Side-chain changes in a minibinder for a cyanobacterial heme iron utilization protein

The starting design is a 63-residue minibinder that lays its single strand along a strand of its target, a heme iron utilization protein from Cyanophyceae, and rests its third helix against the target's helices. All structures and binding effects here come from computation, not experiment.

Target sequence: MTDSPDVTPELVAPNDFPTEVSARICRHMNQDHSDAVLLYAQGLAGLRTATAATLEAIDCEGMDLVVWEEAQQTAIRIEFQTPLSGPEAAHHHLVDLVQAARQQLTTP

Starting binder: SRARARLAKYPNYKYIKANANLPSAAERKSPRYLAYFYYYEMYFYKDKDKKLYEKYKKLYEAL

Modelled complex:
Amino acid sequence: MTDSPDVTPELVAPNDFPTEVSARICRHMNQDHSDAVLLYAQGLAGLRTATAATLEAIDCEGMDLVVWEEAQQTAIRIEFQTPLSGPEAAHHHLVDLVQAARQQLTTP
Amino acid sequence: SRARARLAKYPNYKYIKANANLPSAAERKSPRYLAYFYYYEMYFYKDKDKKLYEKYKKLYEAL
Repeated sequence: MTDSPDVTPELVAPNDFPTEVSARICRHMNQDHSDAVLLYAQGLAGLRTATAATLEAIDCEGMDLVVWEEAQQTAIRIEFQTPLSGPEAAHHHLVDLVQAARQQLTTP
Repeated sequence: SRARARLAKYPNYKYIKANANLPSAAERKSPRYLAYFYYYEMYFYKDKDKKLYEKYKKLYEAL
């Protein structure tokens, strides 16, 4: 008996990511795109002296980073301008935000 | 939106609204944008979906 179609879970709010999906996105960004995560801290959050950052969580409304400046740790939440429709939209938006962060850093 | 329990251990953290000039439709078709996007998708699916991994790997390699 396959009741798989009925497993719409305690996956909480319809617009929120499951914890496992958020963790996977964060792990991927931190492992393979740590330069992008640093750019979010520097360009979107204005922490231009940041030397490292990690993505701790992402949901449909924003993302949480821990940022290192001068050996000090600062937690930030960067809210998206428009809530994401789901994890697939997050992939595109994270790439969009890399470009936006670069623009902020290169525009006076 | 609701703060998550994990965020509660950071009582003084900052909230920042992303004020982003998002890329144009033309920029989303650029090699620079597509390289980031295909690489992201390729490694995101690497151990989860063999067909999607191979799809994005081929797209990345064709840039």

Binder K14, I16 and A18 form backbone hydrogen bonds with target A75, R77 and E79. In the following loop, binder L22 and P23 lie against target H93, D96 and Q99, while binder R28 forms a salt bridge with target D96. The third helix presents Y33, Y36, F37, Y40 and F44 to a surface that includes target R24, H28, H91 and V95. Each variant is made from, and compared with, the best design so far, called the reference.

1. Briefly, what does K14M/A20L/F37R do to predicted binding? It impairs it. In the reference, binder K14 pairs with the target strand, A20 touches target A100, and F37 rests on target H91, H92 and V95. The variant cannot be placed reliably on the target. A charged arginine may suit the phenylalanine's site poorly, but the three effects cannot be separated.

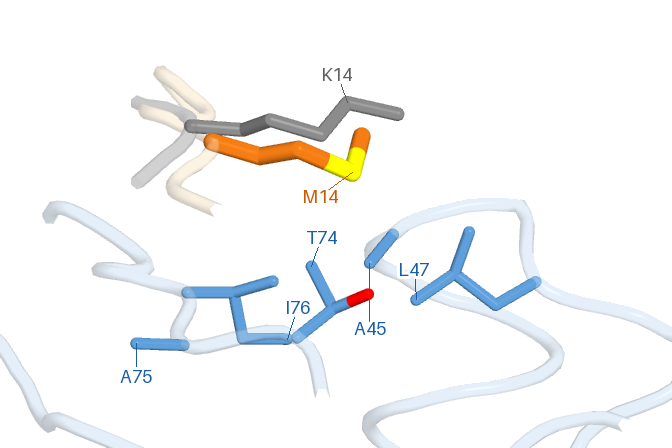
Binder K14M near target T74, A75 and I76, with the old side chain gray, the new one orange and target residues blue. In every panel, a dashed line is a polar contact in that particular model; only those that persist from model to model count as bonds in the text.

2. How does predicted binding shift, if at all, with A18L? It shifts sharply upward. The alanine, just past the binder's strand, offers only backbone hydrogen bonds. Leucine keeps the pairing with target E79 and reaches target L44, I78, F80, Q81 and L97. It probably fills a largely hydrophobic pocket that a methyl group leaves empty. This variant becomes the reference.

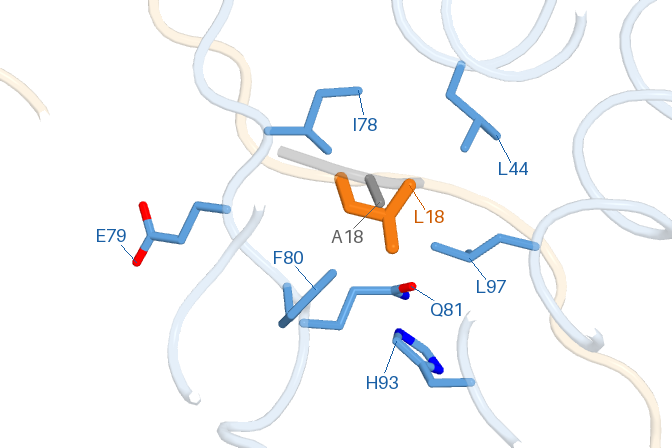
Binder A18L with target L44, I78, F80 and L97.

3. Is predicted binding increased, decreased or unchanged by Y13I/A20T/Y39L? Essentially unchanged. On the binder's strand, I13 adds contact with target I76 and R77, and in the loop T20 touches target A100 and hydrogen-bonds to Q104. In the third helix, L39 gives up the tyrosine's contact with target H33, and some contacts with target Q73 and A75 also disappear. Gains and losses may cancel, and the reference stays.

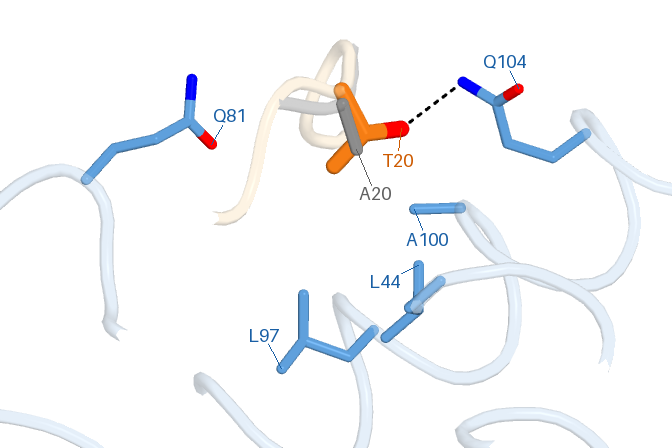
Binder A20T with target Q81, A100 and Q104.

4. Any predicted binding penalty or bonus from P23N? A large penalty. The binder's loop proline sits against target D96 and Q99, and with asparagine no dependable binding arrangement emerges. Proline restricts the backbone and offers a compact nonpolar surface, so a flexible, polar replacement may unsettle the loop.

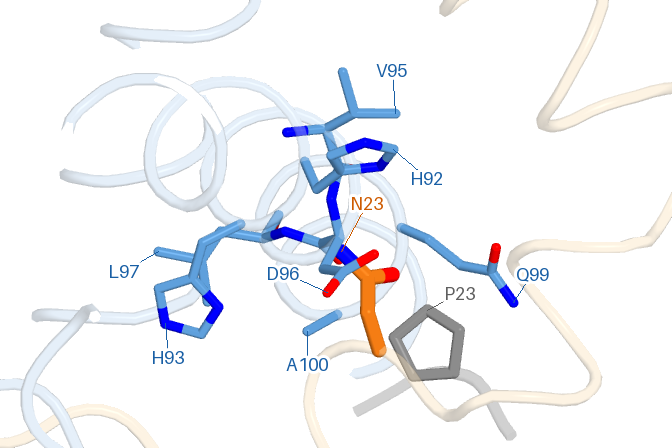
The P23N variant laid onto the reference's pose, near target D96 and Q99.

5. With F37I, is modelled binding tightened or loosened? Loosened greatly, by the look of it. In the binder's third helix, phenylalanine spans target H91, H92 and V95, whereas isoleucine reaches only the last two. A flat aromatic ring probably fits beside these histidines better than a shorter, branched side chain.

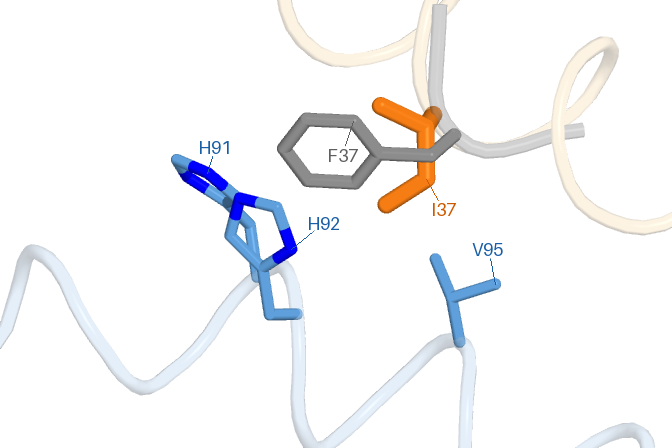
Binder F37I with target H91, H92 and V95.

6. Does K48F gain or lose predicted affinity against the reference? It gains affinity. In the loop after the binder's third helix, lysine only grazes target R24, while phenylalanine settles against it. An aromatic ring can lie favorably along an arginine, and the change also removes a positive charge near another. Either could explain the gain. K48F joins A18L in the reference.

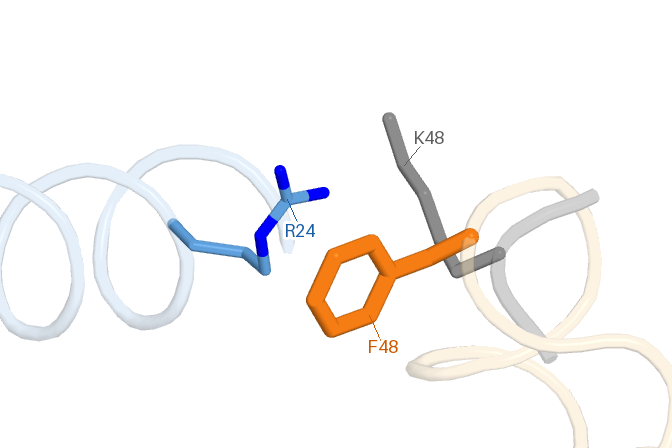
Binder K48F with target R24.

7. In brief, what does Y43F do to computed binding? It has no appreciable effect. Both rings sit in the binder's third helix at the fringe of the interface, scarcely reaching target H28 and D32. The hydroxyl seems to contribute little, and the reference keeps Y43.

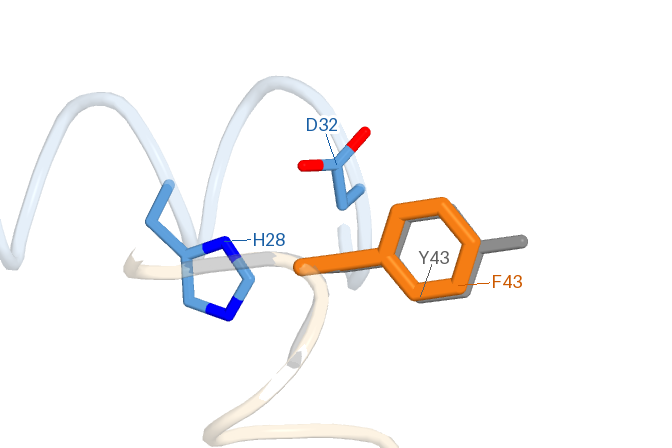
Binder Y43F with target H28 and D32.

8. Which way, if any, does predicted binding shift with F44T? It shifts steeply downward. From the binder's third helix, phenylalanine touches target R24, I25, H28 and H91, bridging two helical segments. Threonine retains only H91 and is probably too small to span the gap.

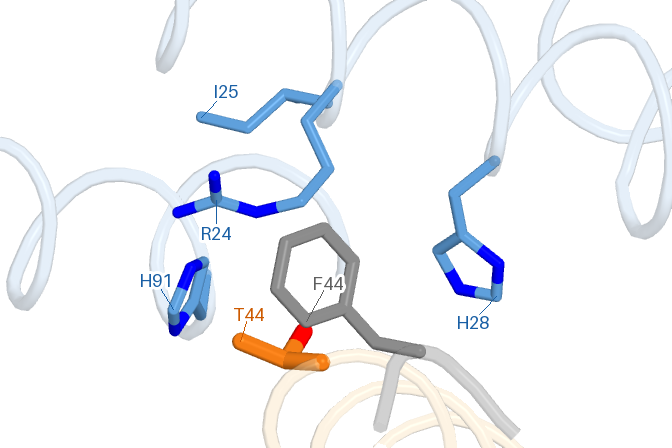
Binder F44T with target R24, I25, H28 and H91.

9. Does L18E leave expected binding increased, decreased or unchanged? Greatly decreased. The binder's glutamate keeps the backbone pairing with target E79 and hydrogen-bonds to target H93 and the Q81 backbone, but loses leucine's contacts with L44 and I78. The new bonds apparently cannot repay the cost of putting a charge in a hydrophobic pocket.

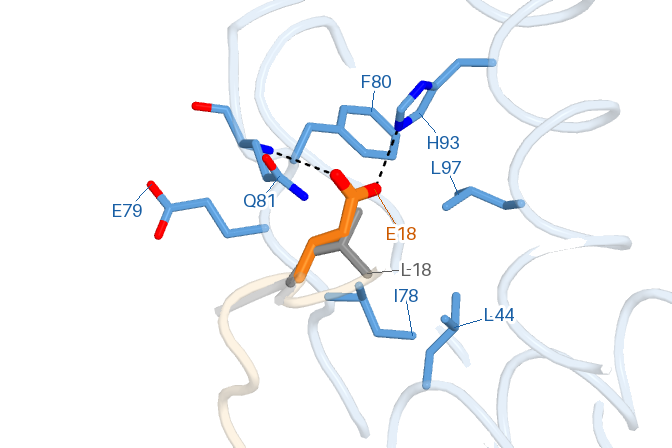
Binder L18E with target L44, I78, Q81 and H93.

10. Is a binding penalty or bonus predicted for Y10F/K14I/L18A? A penalty. Binder F10, in the loop before the strand, adds contact with target Q73, and I14 preserves the lysine's strand contacts. Binder A18 still pairs with target E79 but vacates the pocket. That is the likeliest cause, given variant 2, although the other changes are not tested alone.

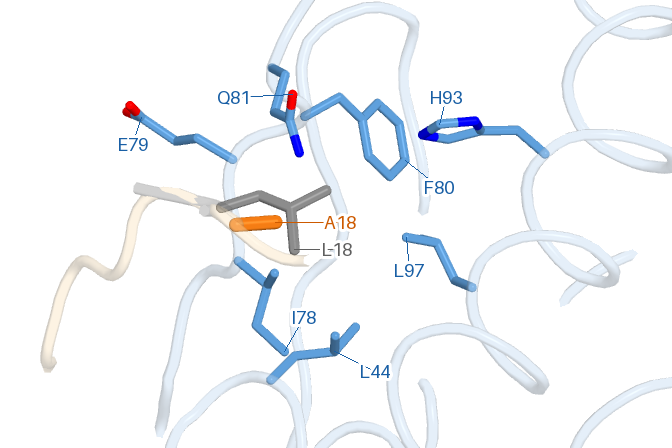
Binder L18A with target L44, I78, F80 and L97.

11. With L22F/E27D/Y40D, is predicted binding tightened or loosened? Much loosened, it appears. In the reference, binder L22 touches target H93, E27 in the second helix has no lasting partner, and Y40 nestles among target H28, M29, H33, H91 and V95. The variant has no trustworthy placement. Replacing that well-surrounded ring with a small acid is a plausible cause, though not an isolated one.

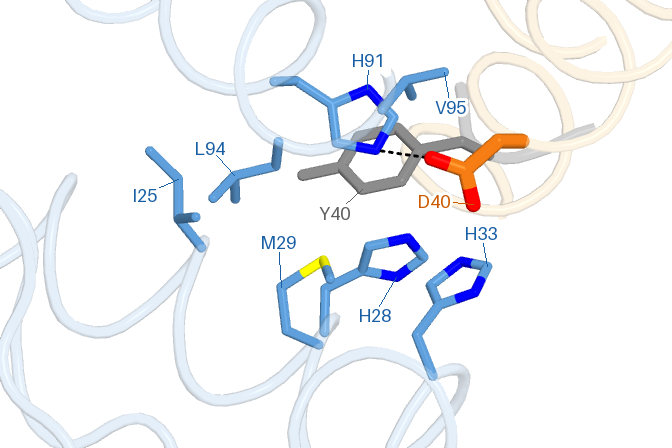
Binder Y40D with target H28, M29, H33, H91 and V95.

12. Does L7V/L18A/Y36V gain or lose modelled affinity? It loses a great deal. In the reference, L7 in the binder's first helix touches target D64 and A75, L18 fills the pocket, and Y36 meets target H33, V95 and V98. All three side chains shrink, and the variant's position on the target becomes uncertain. Emptying the pocket probably contributes, and the valines may add to the loss.

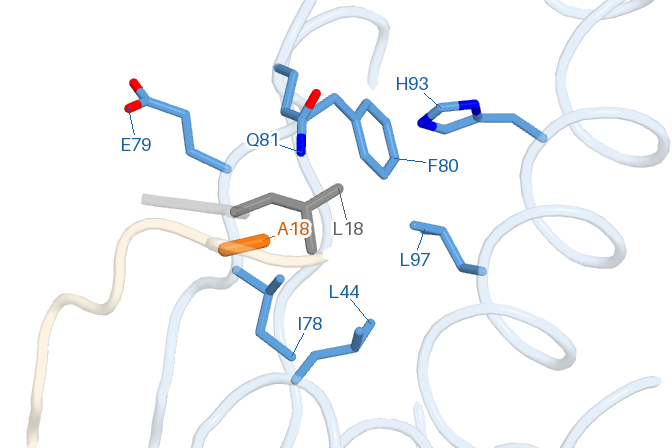
Binder L18A with target I78, E79, F80 and L97.

13. In short, how does Y33V affect predicted binding? It impairs it. This tyrosine in the binder's third helix lies against target V95 and D96 and hydrogen-bonds to the aspartate. Valine touches only target Q99. The site seems to reward the ring's reach, its hydroxyl, or both.

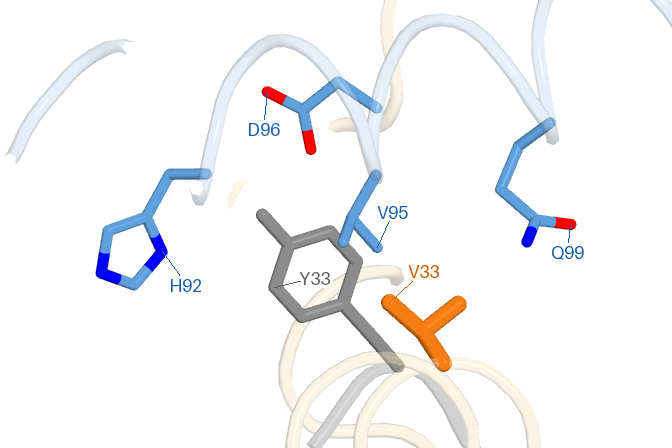
Binder Y33V with target V95, D96 and Q99.

14. How, if at all, does computed binding shift with P23L? It shifts far downward. Leucine keeps contact with target D96 but loses Q99, and binder L18 and A20 lose contacts with target Q81. Since polar and hydrophobic replacements both fare badly, proline's control of the loop's shape is probably what matters.

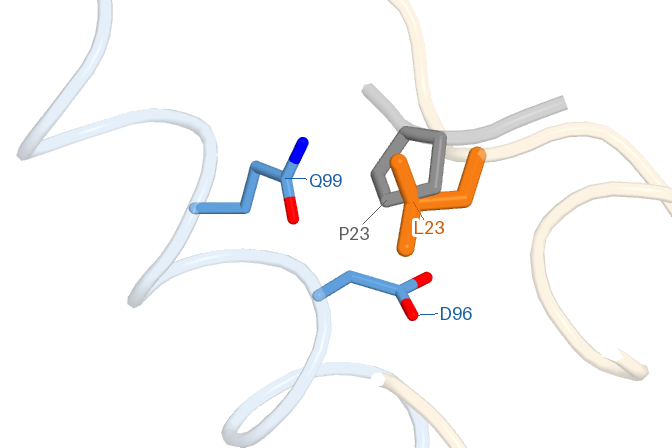
Binder P23L with target D96 and Q99.

15. Is modelled binding increased, decreased or unchanged with R6Y/L18K/E41H? Strongly decreased. Position 6, in the binder's first helix, has no persistent target contact before or after. Binder K18 merely brushes target L44, E79 and Q81, while H41 in the third helix touches target H91 without the glutamate's hydrogen bond. As in variant 9, a charge seems ill-suited to the pocket, though the lost bond may also count.

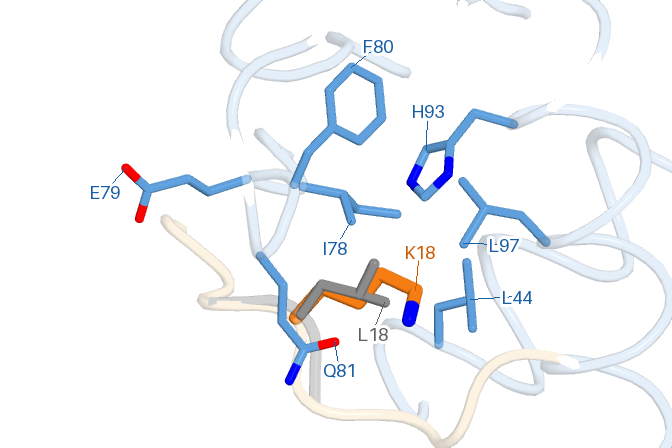
Binder L18K with target L44, E79 and Q81.

16. Any penalty or bonus in expected binding from L7W/I16W/E41T? A penalty. Binder W7 adds contacts with target E56 and V66. On the binder's strand, W16 keeps its backbone pairing but trades target I78 for I76, and binder T41 loses the hold on target H91. The whole binder also shifts, perhaps to accommodate the bulky tryptophans, so no single change can be blamed.

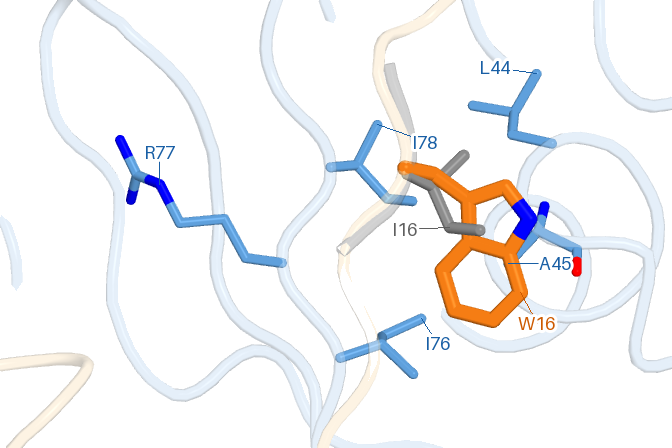
Binder I16W with target A45, I76 and I78.

17. With Y15D, is computed binding tightened or loosened? Seemingly loosened, and by a lot. The tyrosine on the binder's strand lies across target R77 and E79 and hydrogen-bonds to the glutamate. Aspartate still touches both, but replaces that bond with a negative charge close to E79. Repulsion and the lost bond probably outweigh any attraction to R77.

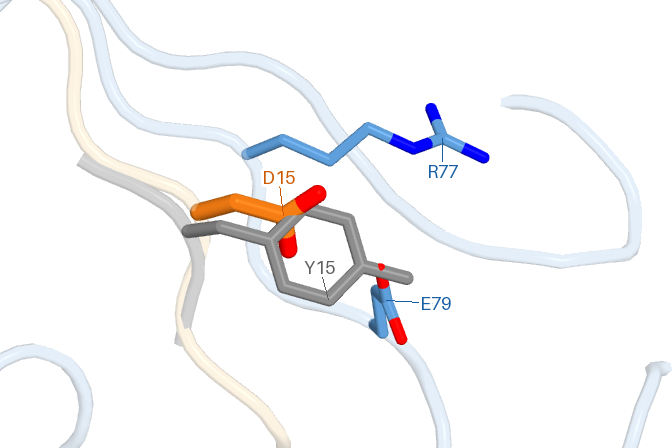
Binder Y15D with target R77 and E79.

18. Does L7Q/F37Y/Y39L gain or lose predicted affinity against the reference? It gains affinity. Binder Y37 stays against target H92 and V95 and adds a hydrogen bond to H92. Like isoleucine in variant 5, it loses target H91, which suggests that the ring matters more than that contact. Binder Q7 lets go of target D64 and A75, and binder L39 of target H33, while binder R2 and R6 form salt bridges with target D64 and E56, respectively. The new polar contacts may explain the gain, but no change earns the credit alone. All three are carried forward.

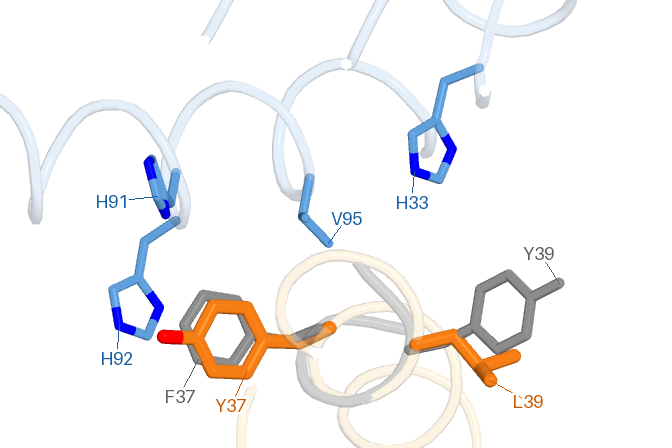
Binder F37Y/Y39L with target H33, H91, H92 and V95.

The best design overall is L7Q/A18L/F37Y/Y39L/K48F. Its interface is modelled with confidence, and it is predicted to bind far better than the starting design.

Final binder: SRARARQAKYPNYKYIKLNANLPSAAERKSPRYLAYYYLYEMYFYKDFDKKLYEKYKKLYEAL

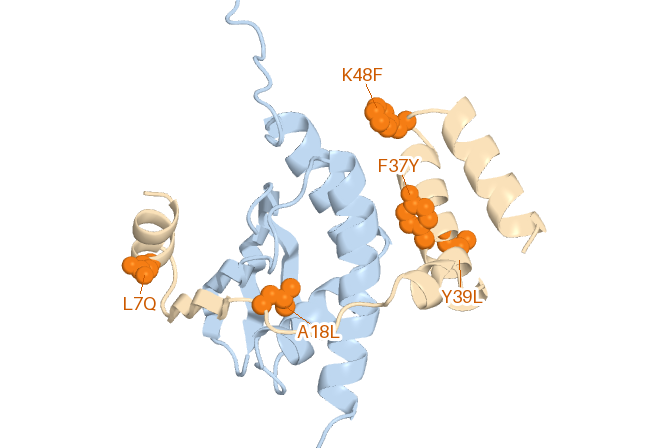
The final complex, with the target pale blue, the binder pale orange and the side chains that differ from the start as orange spheres.

The predictions favor a binder that pairs its strand with target A75, R77 and E79, then places a hydrophobic side chain, leucine at position 18, among target L44, I78, F80 and L97. They favor binder Y15 beside target E79 and proline at binder position 23. Against the target's helices they favor aromatic binder residues: Y33 at target D96, phenylalanine or tyrosine at 37 by target H92, F44 between target I25 and H91, and F48 on target R24. Binder Y40, E41 and the first-helix arginines facing target E56 and D64 also look useful, though that evidence comes from combined changes. Binder positions 39 and 43 appear more tolerant. The predictions argue against a small or charged residue at binder position 18, an acid at 15, replacing P23, and trading the well-packed rings for smaller side chains.